# Minibinder variants against Immunity protein 22

The target was Immunity protein 22 of a polymorphic toxin system from Actinomycetes.

Target sequence: MSSDFGFWKRGTGDPAEIFDRLAEGDTSDLASDPGVKRFRDGLLVRWADIEDVLEPSTFDLEDSPDDALTYVLLTLSVRQLDYLPEILSMAKDNGLVGFSGVAGEPI

Starting binder sequence: MVRARPARSEGRDYTLVVVRLPGSATAKEKRRAVERGAAGVERAAGRPNKGYRYWPLPLASGDIFVMIYVQV

This is the structural model for those sequences.
């Protein structure tokens, strides 16, 4: 399963390479930022069904709790694509870089 | 440009077609691009689709990447 969208604040290097490494679980290009956690928490408050498609999961955070401040990956269902304009607005409001795995480009 | 690949969501199969348009594309141009994309899926499959939906994705470049999910 591949992620459709990635969001972060403090990344080093080419966004496409950052996204590719992140999709493999490699956060070495990223540093923590509170804006990422605010975005994550906002998504979880806004849509009850988004937890199932959001990484890091609560299980992931047991081993790597700082990842909640580092990145968000979303693998949205077709029904959840209707959330996309608001998701993108929330990411911008928190100053995050966004990337589409579908487009292979920043959003 | 049009790309097509299989996608599965919530127990349903789709063909995901993507079309890149300039940010200046009109609503009519977007609708026509979506219609052509869905028609292409029908031609390749040899049967009518079961419906389609689409979502525009604004890119940082200023272009619009239209994601078209055609139910098969």
């Amino acid at each position: 399963m591949s992620s459709d969208f990635g969001f972060w604040k403090r990344g080093t290097g080419d966004p496409a390479e950052i996204f590719d490494r992140l999709a493999e679980g490699d956060t070495s290009d990223l540093a923590s930022d509170p804006g990422v956690k605010r975005f994550r928490d906002g998504l979880l408050v806004r849509w009850a069904d988004i937890e199932d498609v959001l990484e890091p999961s609560t299980f992931d955070l047991e081993d790597s709790p700082d990842d909640a401040l580092t990145y968000v990956l979303l693998t949205l269902s077709v029904r959840q694509l209707d959330y996309l304009p608001e998701i993108l607005s929330m990411a911008k409001d928190n100053g995050l870089v966004g990337f589409s795995g579908v487009a292979g480009e920043p959003i | 440009m049009v790309r097509a690949r299989p996608a599965r969501s919530e127990g349903r199969d789709y063909t995901l077609v993507v079309v890149r348009l300039p940010g200046s594309a009109t609503a009519k141009e977007k609708r026509r691009a979506v219609e052509r994309g869905a028609a292409g899926v029908e031609r390749a499959a040899g049967r009518p689709n079961k419906g389609y939906r689409y979502w525009p994705l604004p890119l940082a470049s200023g272009d619009i990447f239209v994601m078209i999910y055609v139910q098969v």

All structures and effects on binding were computed predictions, and none was measured.

## The binder's sheet and flanking loops

The p.Trp55Asn variant was predicted to engage the target less strongly than the starting design did. On binder strand 3, Trp55 had rested against target Val78 and Leu81 and hydrogen-bonded to target Asp82. Asn55 kept the hydrogen bond and the Leu81 contact but let go of Val78, which binder Arg53 now touched. A small polar amide probably covered this hydrophobic patch less well than a ring.

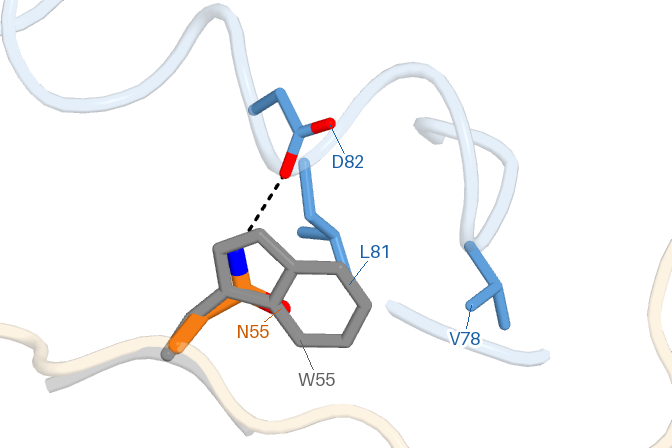
The p.Trp55Asn site with target Val78, Leu81 and Asp82, showing the old side chain in gray, the new one in orange and target residues in blue. Dashes in these pictures mark polar contacts in a single prediction; some don't hold up in repeat predictions, and the text doesn't count them.

The p.Arg20Asn + p.Tyr69Ile variant, set against the starting design, was a weaker binder in the prediction. On binder strand 2, neutral Asn20 gave up the salt bridge to target Glu105. On strand 4, Ile69 only grazed target Val78, whereas tyrosine had covered both Val78 and Leu81. Binder Ser9, Glu10 and Tyr14 also lost contacts around target Ser77 and Val78. Either mutation could have caused the decline.

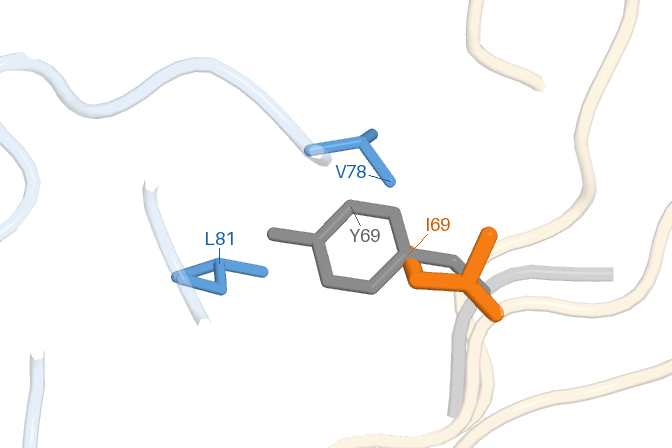
The p.Tyr69Ile site with target Val78 and Leu81.

Against the starting design, p.Met67Val lost on predicted affinity. Met67 had extended from binder strand 4 to target Val102, while valine made no lasting contact. Both side chains are hydrophobic, so the likely difference was methionine's reach.

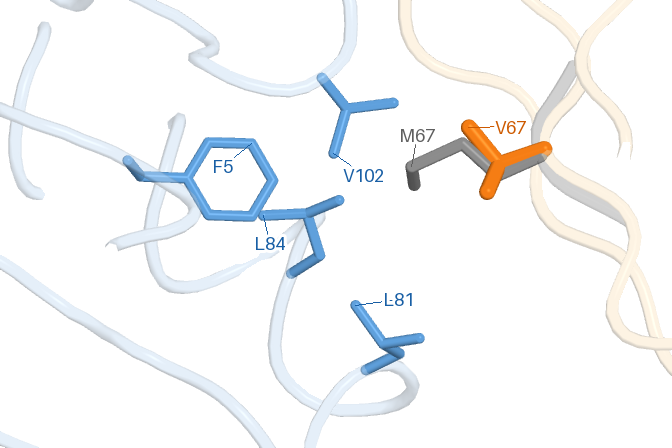
The p.Met67Val site with target Phe5, Leu81, Leu84 and Val102.

Computed binding after p.Asn49Asp was about the same. This binder loop position had no stable contact with the target as either amide or acid, which presumably made the added charge unimportant. The starting design remained the best design so far.

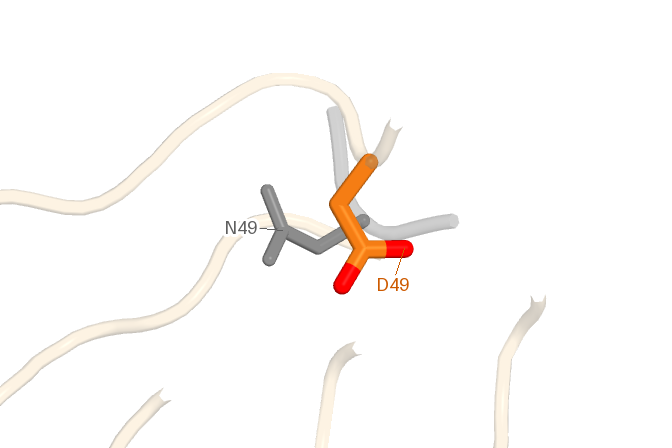
The p.Asn49Asp site, with no target residue near enough to draw.

The p.Arg53Ile + p.Ala60Tyr variant was expected to leave the binder less able to bind the target. On binder strand 3, Ile53 traded a salt bridge with target Asp82 for packing against target Val78. Nearby, binder Trp55 lost Val78 and its hydrogen bond, leaning instead on target Asp82 and Pro85. In the binder loop, Tyr60 preserved alanine's backbone hydrogen bond to target Pro106 and its packing with Pro106 and Ile107. The contacts thus changed around position 53, although neither mutation was tested alone.

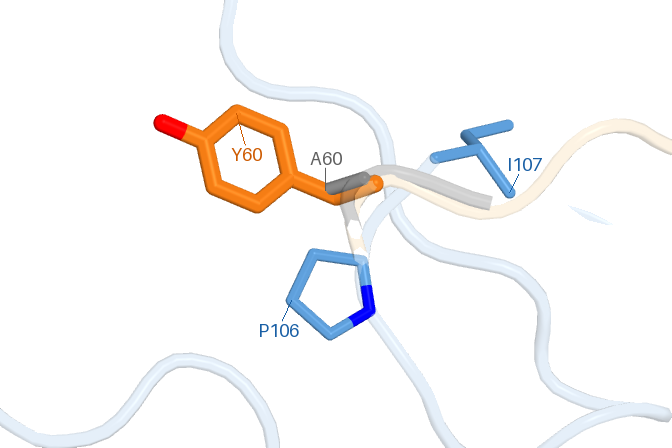
The p.Ala60Tyr site with target Pro106 and Ile107.

The predicted effect of p.Trp55Phe on binding was favorable. Binder Phe55 retained target Val78 and Leu81 and lay against Asp82 without hydrogen-bonding to it, while binder Arg53 gained contact with Val78. Asparagine had kept that hydrogen bond and fared worse, so a well-fitting hydrophobic ring appeared to matter more than the bond. This variant became the best design so far and the base for what followed.

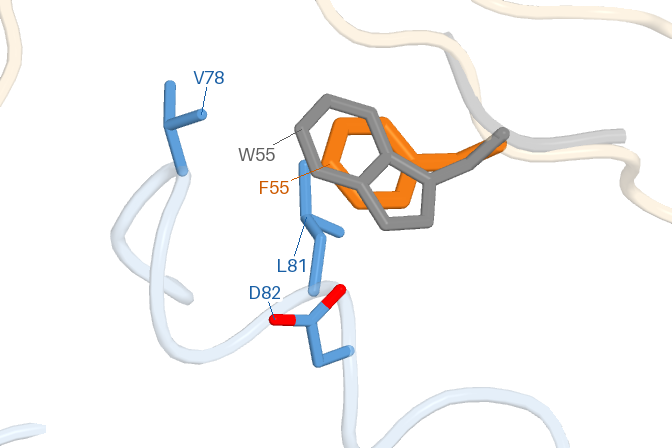
The p.Trp55Phe site with target Val78, Leu81 and Asp82.

The p.Arg5Trp + p.Leu57Ile variant was modelled as engaging the target about as strongly as the best design so far did. On binder strand 1, Trp5 settled against target Val102, which arginine had only brushed. On strand 3, Ile57 kept target Phe5 and Ile107 and added Leu84. Binder Leu59 and Met67 also picked up target Glu105 and Leu81, respectively. The extra packing brought no evident benefit, for reasons the contacts did not reveal, and neither mutation was kept.

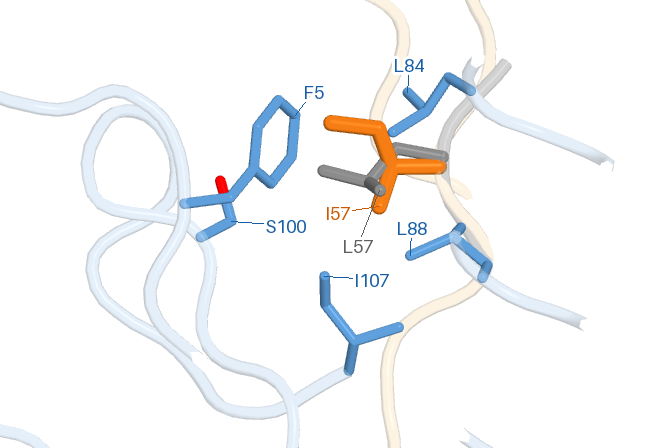
The p.Leu57Ile site with target Phe5, Leu84, Leu88, Ser100 and Ile107.

## Charged edges and the patch around target Val78

The p.Glu10Asp variant, set against the best design so far, was predicted to be a roughly equivalent binder. Binder loop residue Glu10 had touched target Ser77 and Arg79 and formed a salt bridge with the latter. The shorter Asp10 lost Ser77 but kept the packing and salt bridge with Arg79, adding a hydrogen bond to its backbone. Either acid seemed adequate, and Glu10 stayed.

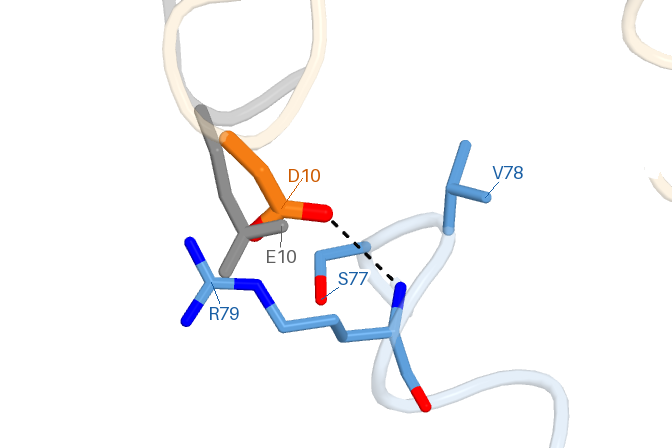
The p.Glu10Asp site with target Ser77, Val78 and Arg79.

Against the best design so far, p.Leu16Gln + p.Tyr69Pro lost on computed affinity. Position 16 on binder strand 2 stayed marginal, skimming target Ser3 instead of Val102. Binder Pro69 held target Val78 but lost Leu81, and binder Arg53 and Phe55 both came away from Val78. Proline lacks tyrosine's aromatic surface and the backbone NH used in strand pairing, so it may have disturbed the sheet. A cost from the polar Gln16 could not be excluded.

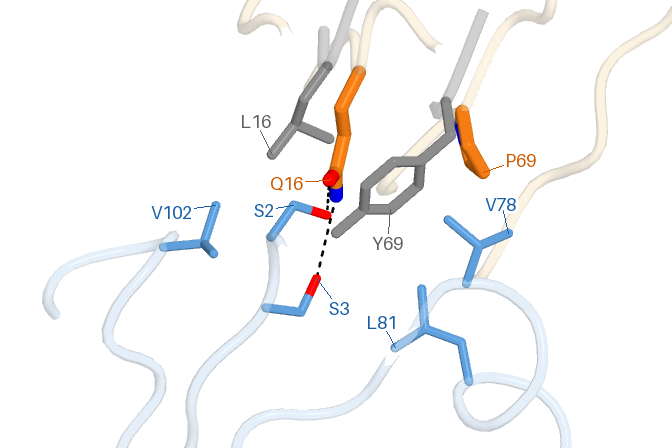
The p.Leu16Gln + p.Tyr69Pro sites with target Ser2, Ser3, Val78, Leu81 and Val102.

Predicted binding after p.Glu10Asp + p.Arg53Glu was weaker. Binder Asp10 made the same contacts as when it was tried alone with little effect, which implicated position 53. There, glutamate lost arginine's salt bridge to target Asp82 and scarcely reached target Val78. An acid near Asp82 was probably repelled, and the result agreed with the isoleucine variant in suggesting a preference for positive charge.

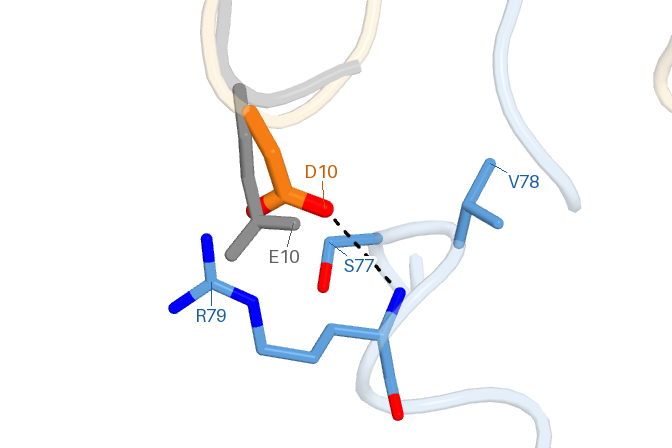
The p.Glu10Asp site in the double variant, with target Ser77, Val78 and Arg79.

The p.Arg20Lys variant was expected to leave the binder about as able to bind the target as before. Binder Lys20 maintained the salt bridge to target Glu105, and binder Leu59 gained contact with that same glutamate. Together with the earlier asparagine variant, this suggested that a long, positively charged side chain sufficed. Arg20 was retained.

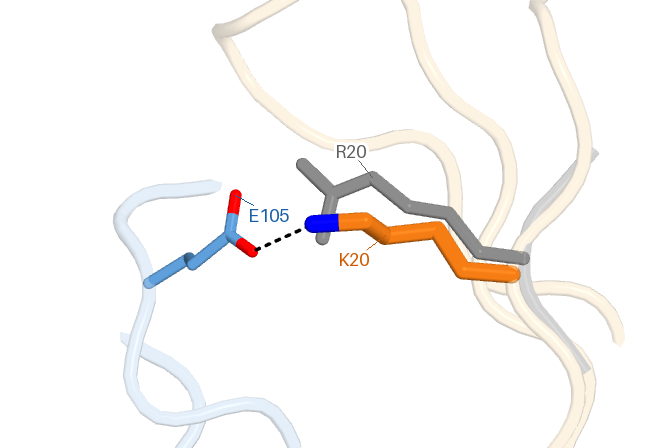
The p.Arg20Lys site with target Glu105.

The computed effect of p.Glu10Tyr + p.Phe55Leu on binding was strongly unfavorable. Binder Tyr10 still lay against target Arg79 but replaced the salt bridge with a hydrogen bond. Binder Leu55 met target Leu84 in place of Val78, Leu81 and Asp82, and the binder shifted on the target. Binder Ser9 lost its hydrogen bond to the Val78 backbone, while binder Arg53 formed one there and stopped packing on that residue. Removing the charge, the ring or both may have unseated the interface.

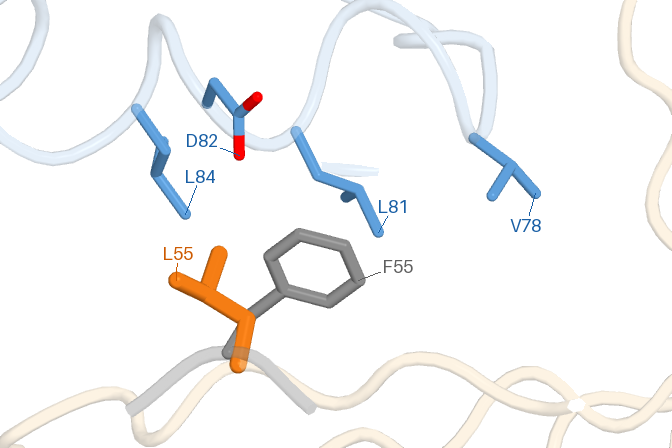
The p.Phe55Leu site with target Val78, Leu81, Asp82 and Leu84.

## The supporting scaffold and the sheet's aromatic residues

The p.Met1Asp + p.Val34Ala variant was predicted to engage the target more strongly than the best design so far did. Neither the binder's N-terminal residue nor position 34 in its helix held a steady target contact, before or after. The contacts therefore did not explain the gain, although an indirect effect on the fold was possible. Both mutations were carried forward alongside Phe55.

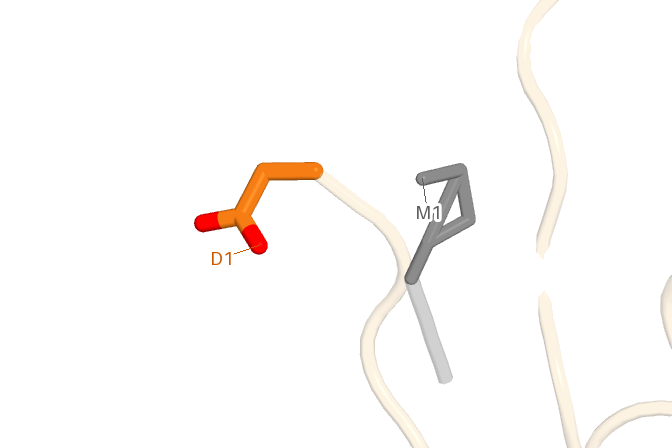
The p.Met1Asp site, with the old binder laid onto the new pose and no target residue near enough to draw.

The p.Tyr14His variant, set against this new best design, was a weaker binder in the model. Both side chains reached from binder strand 2 to target Val78, so no lost contact accounted for the result. The smaller, more polar histidine may simply have been a poorer partner for valine.

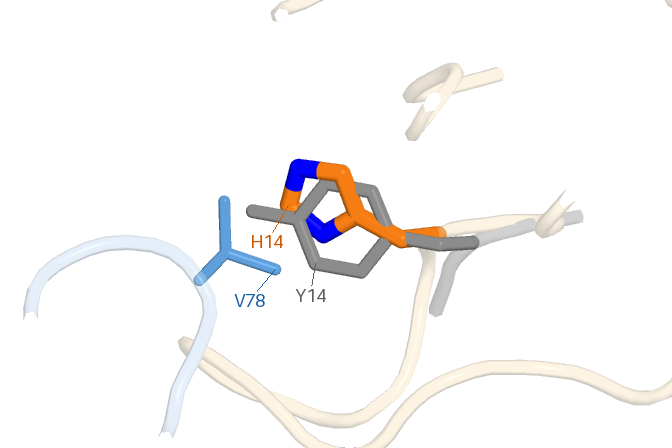
The p.Tyr14His site with target Val78.

Against the best design so far, p.Glu42Asp + p.Phe65Leu won on predicted affinity. Position 42 in the binder helix had no persistent target contact with either acid. On binder strand 4, Leu65 sat against target Ala103 just as phenylalanine had. Leucine might have fitted that spot more comfortably, but the unchanged contacts gave no grounds for crediting either mutation. Both were carried forward.

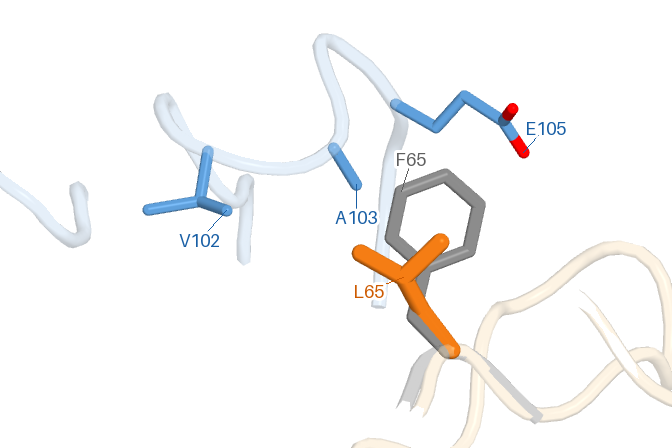
The p.Phe65Leu site with target Val102, Ala103 and Glu105.

Modelled binding after p.Tyr14Trp + p.Phe55Gln was weaker. Binder Trp14 kept its contact with target Val78. Binder Gln55 left Val78, however, retaining target Leu81 and adding Leu84 and Pro85. New packing by binder Glu10, Leu65 and Met67 did not make up the difference. The pattern echoed asparagine and leucine at position 55, which had also lost Val78, though the bulkier Trp14 might have contributed.

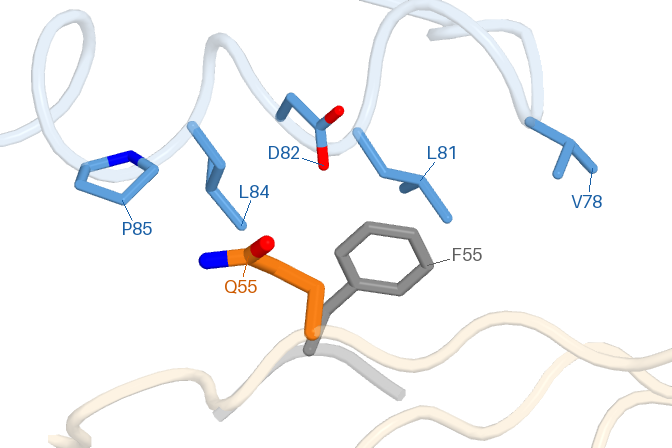
The p.Phe55Gln site with target Val78, Leu81, Asp82, Leu84 and Pro85.

## The binder loop beside target Pro106

The p.Leu59Arg + p.Ser61Lys variant was expected to leave the binder far less able to bind the target. At the end of binder strand 3, Leu59 had made only glancing contacts, whereas Arg59 packed against target Glu105 and formed a salt bridge with it. Binder Lys61 lost serine's faint contact with Glu105. Between them, binder Ala60 lost its backbone hydrogen bond to target Pro106 and its packing against target Ile107. The new salt bridge apparently could not compensate for the unseated loop, and neither mutation was kept.

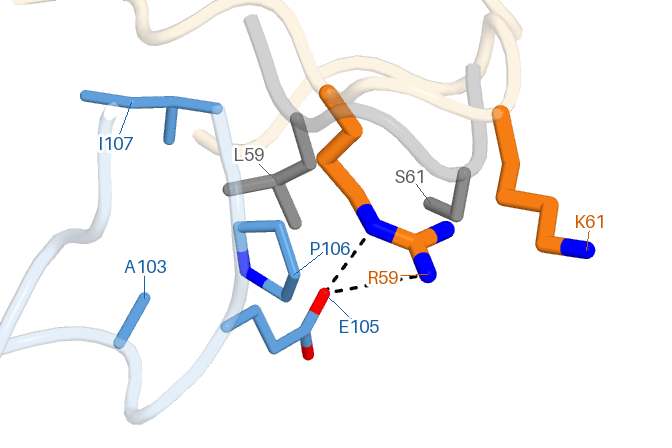
The p.Leu59Arg + p.Ser61Lys sites with target Ala103, Glu105, Pro106 and Ile107.

## The whole interface

The best design overall carried p.Met1Asp + p.Val34Ala + p.Glu42Asp + p.Trp55Phe + p.Phe65Leu. It ranked far above the starting design in predicted binding, and its interface was modelled with confidence.

Final binder sequence: DVRARPARSEGRDYTLVVVRLPGSATAKEKRRAAERGAAGVDRAAGRPNKGYRYFPLPLASGDILVMIYVQV

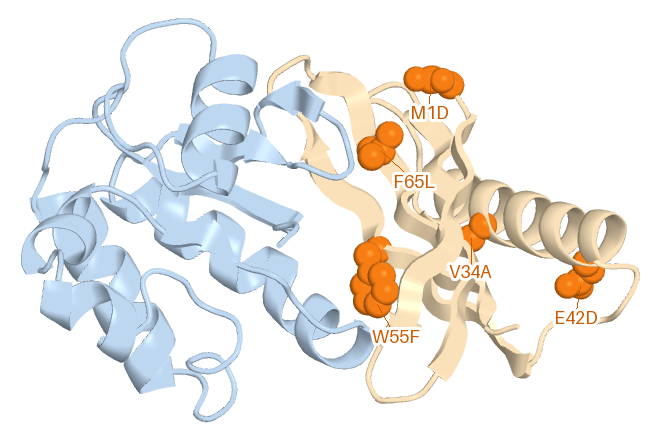
The final complex, with the target in pale blue, the binder in pale orange and the side chains that differ from the start as orange spheres.

The predictions favored aromatic cover for target Val78 and Leu81, supplied by binder Phe55 and Tyr69, with Tyr14 also against Val78. Phenylalanine was the best residue tried at position 55. Across the rest of the hydrophobic face, binder position 67 appeared to need methionine's reach to target Val102. Leucine or isoleucine served at binder position 57 against target Phe5 and Ile107, and leucine at position 65 against target Ala103.

Around this core, the predictions favored complementary charges: binder Arg53 for target Asp82, arginine or lysine at binder position 20 for target Glu105, and either acid at binder position 10 for target Arg79. They also favored preserving the hydrogen bonds from binder Ser9 and Ala60 to the target backbone at Val78 and Pro106, respectively.

The changes to avoid, on these predictions, were nonaromatic residues at binder positions 55 and 69, histidine at 14, a short side chain at 67, loss of positive charge at 20 or 53, and basic residues placed together at 59 and 61. Several of these preferences rested on paired mutations and were correspondingly less certain. Added contacts alone were a poor guide, especially when they came at the expense of Val78 packing or a backbone hydrogen bond.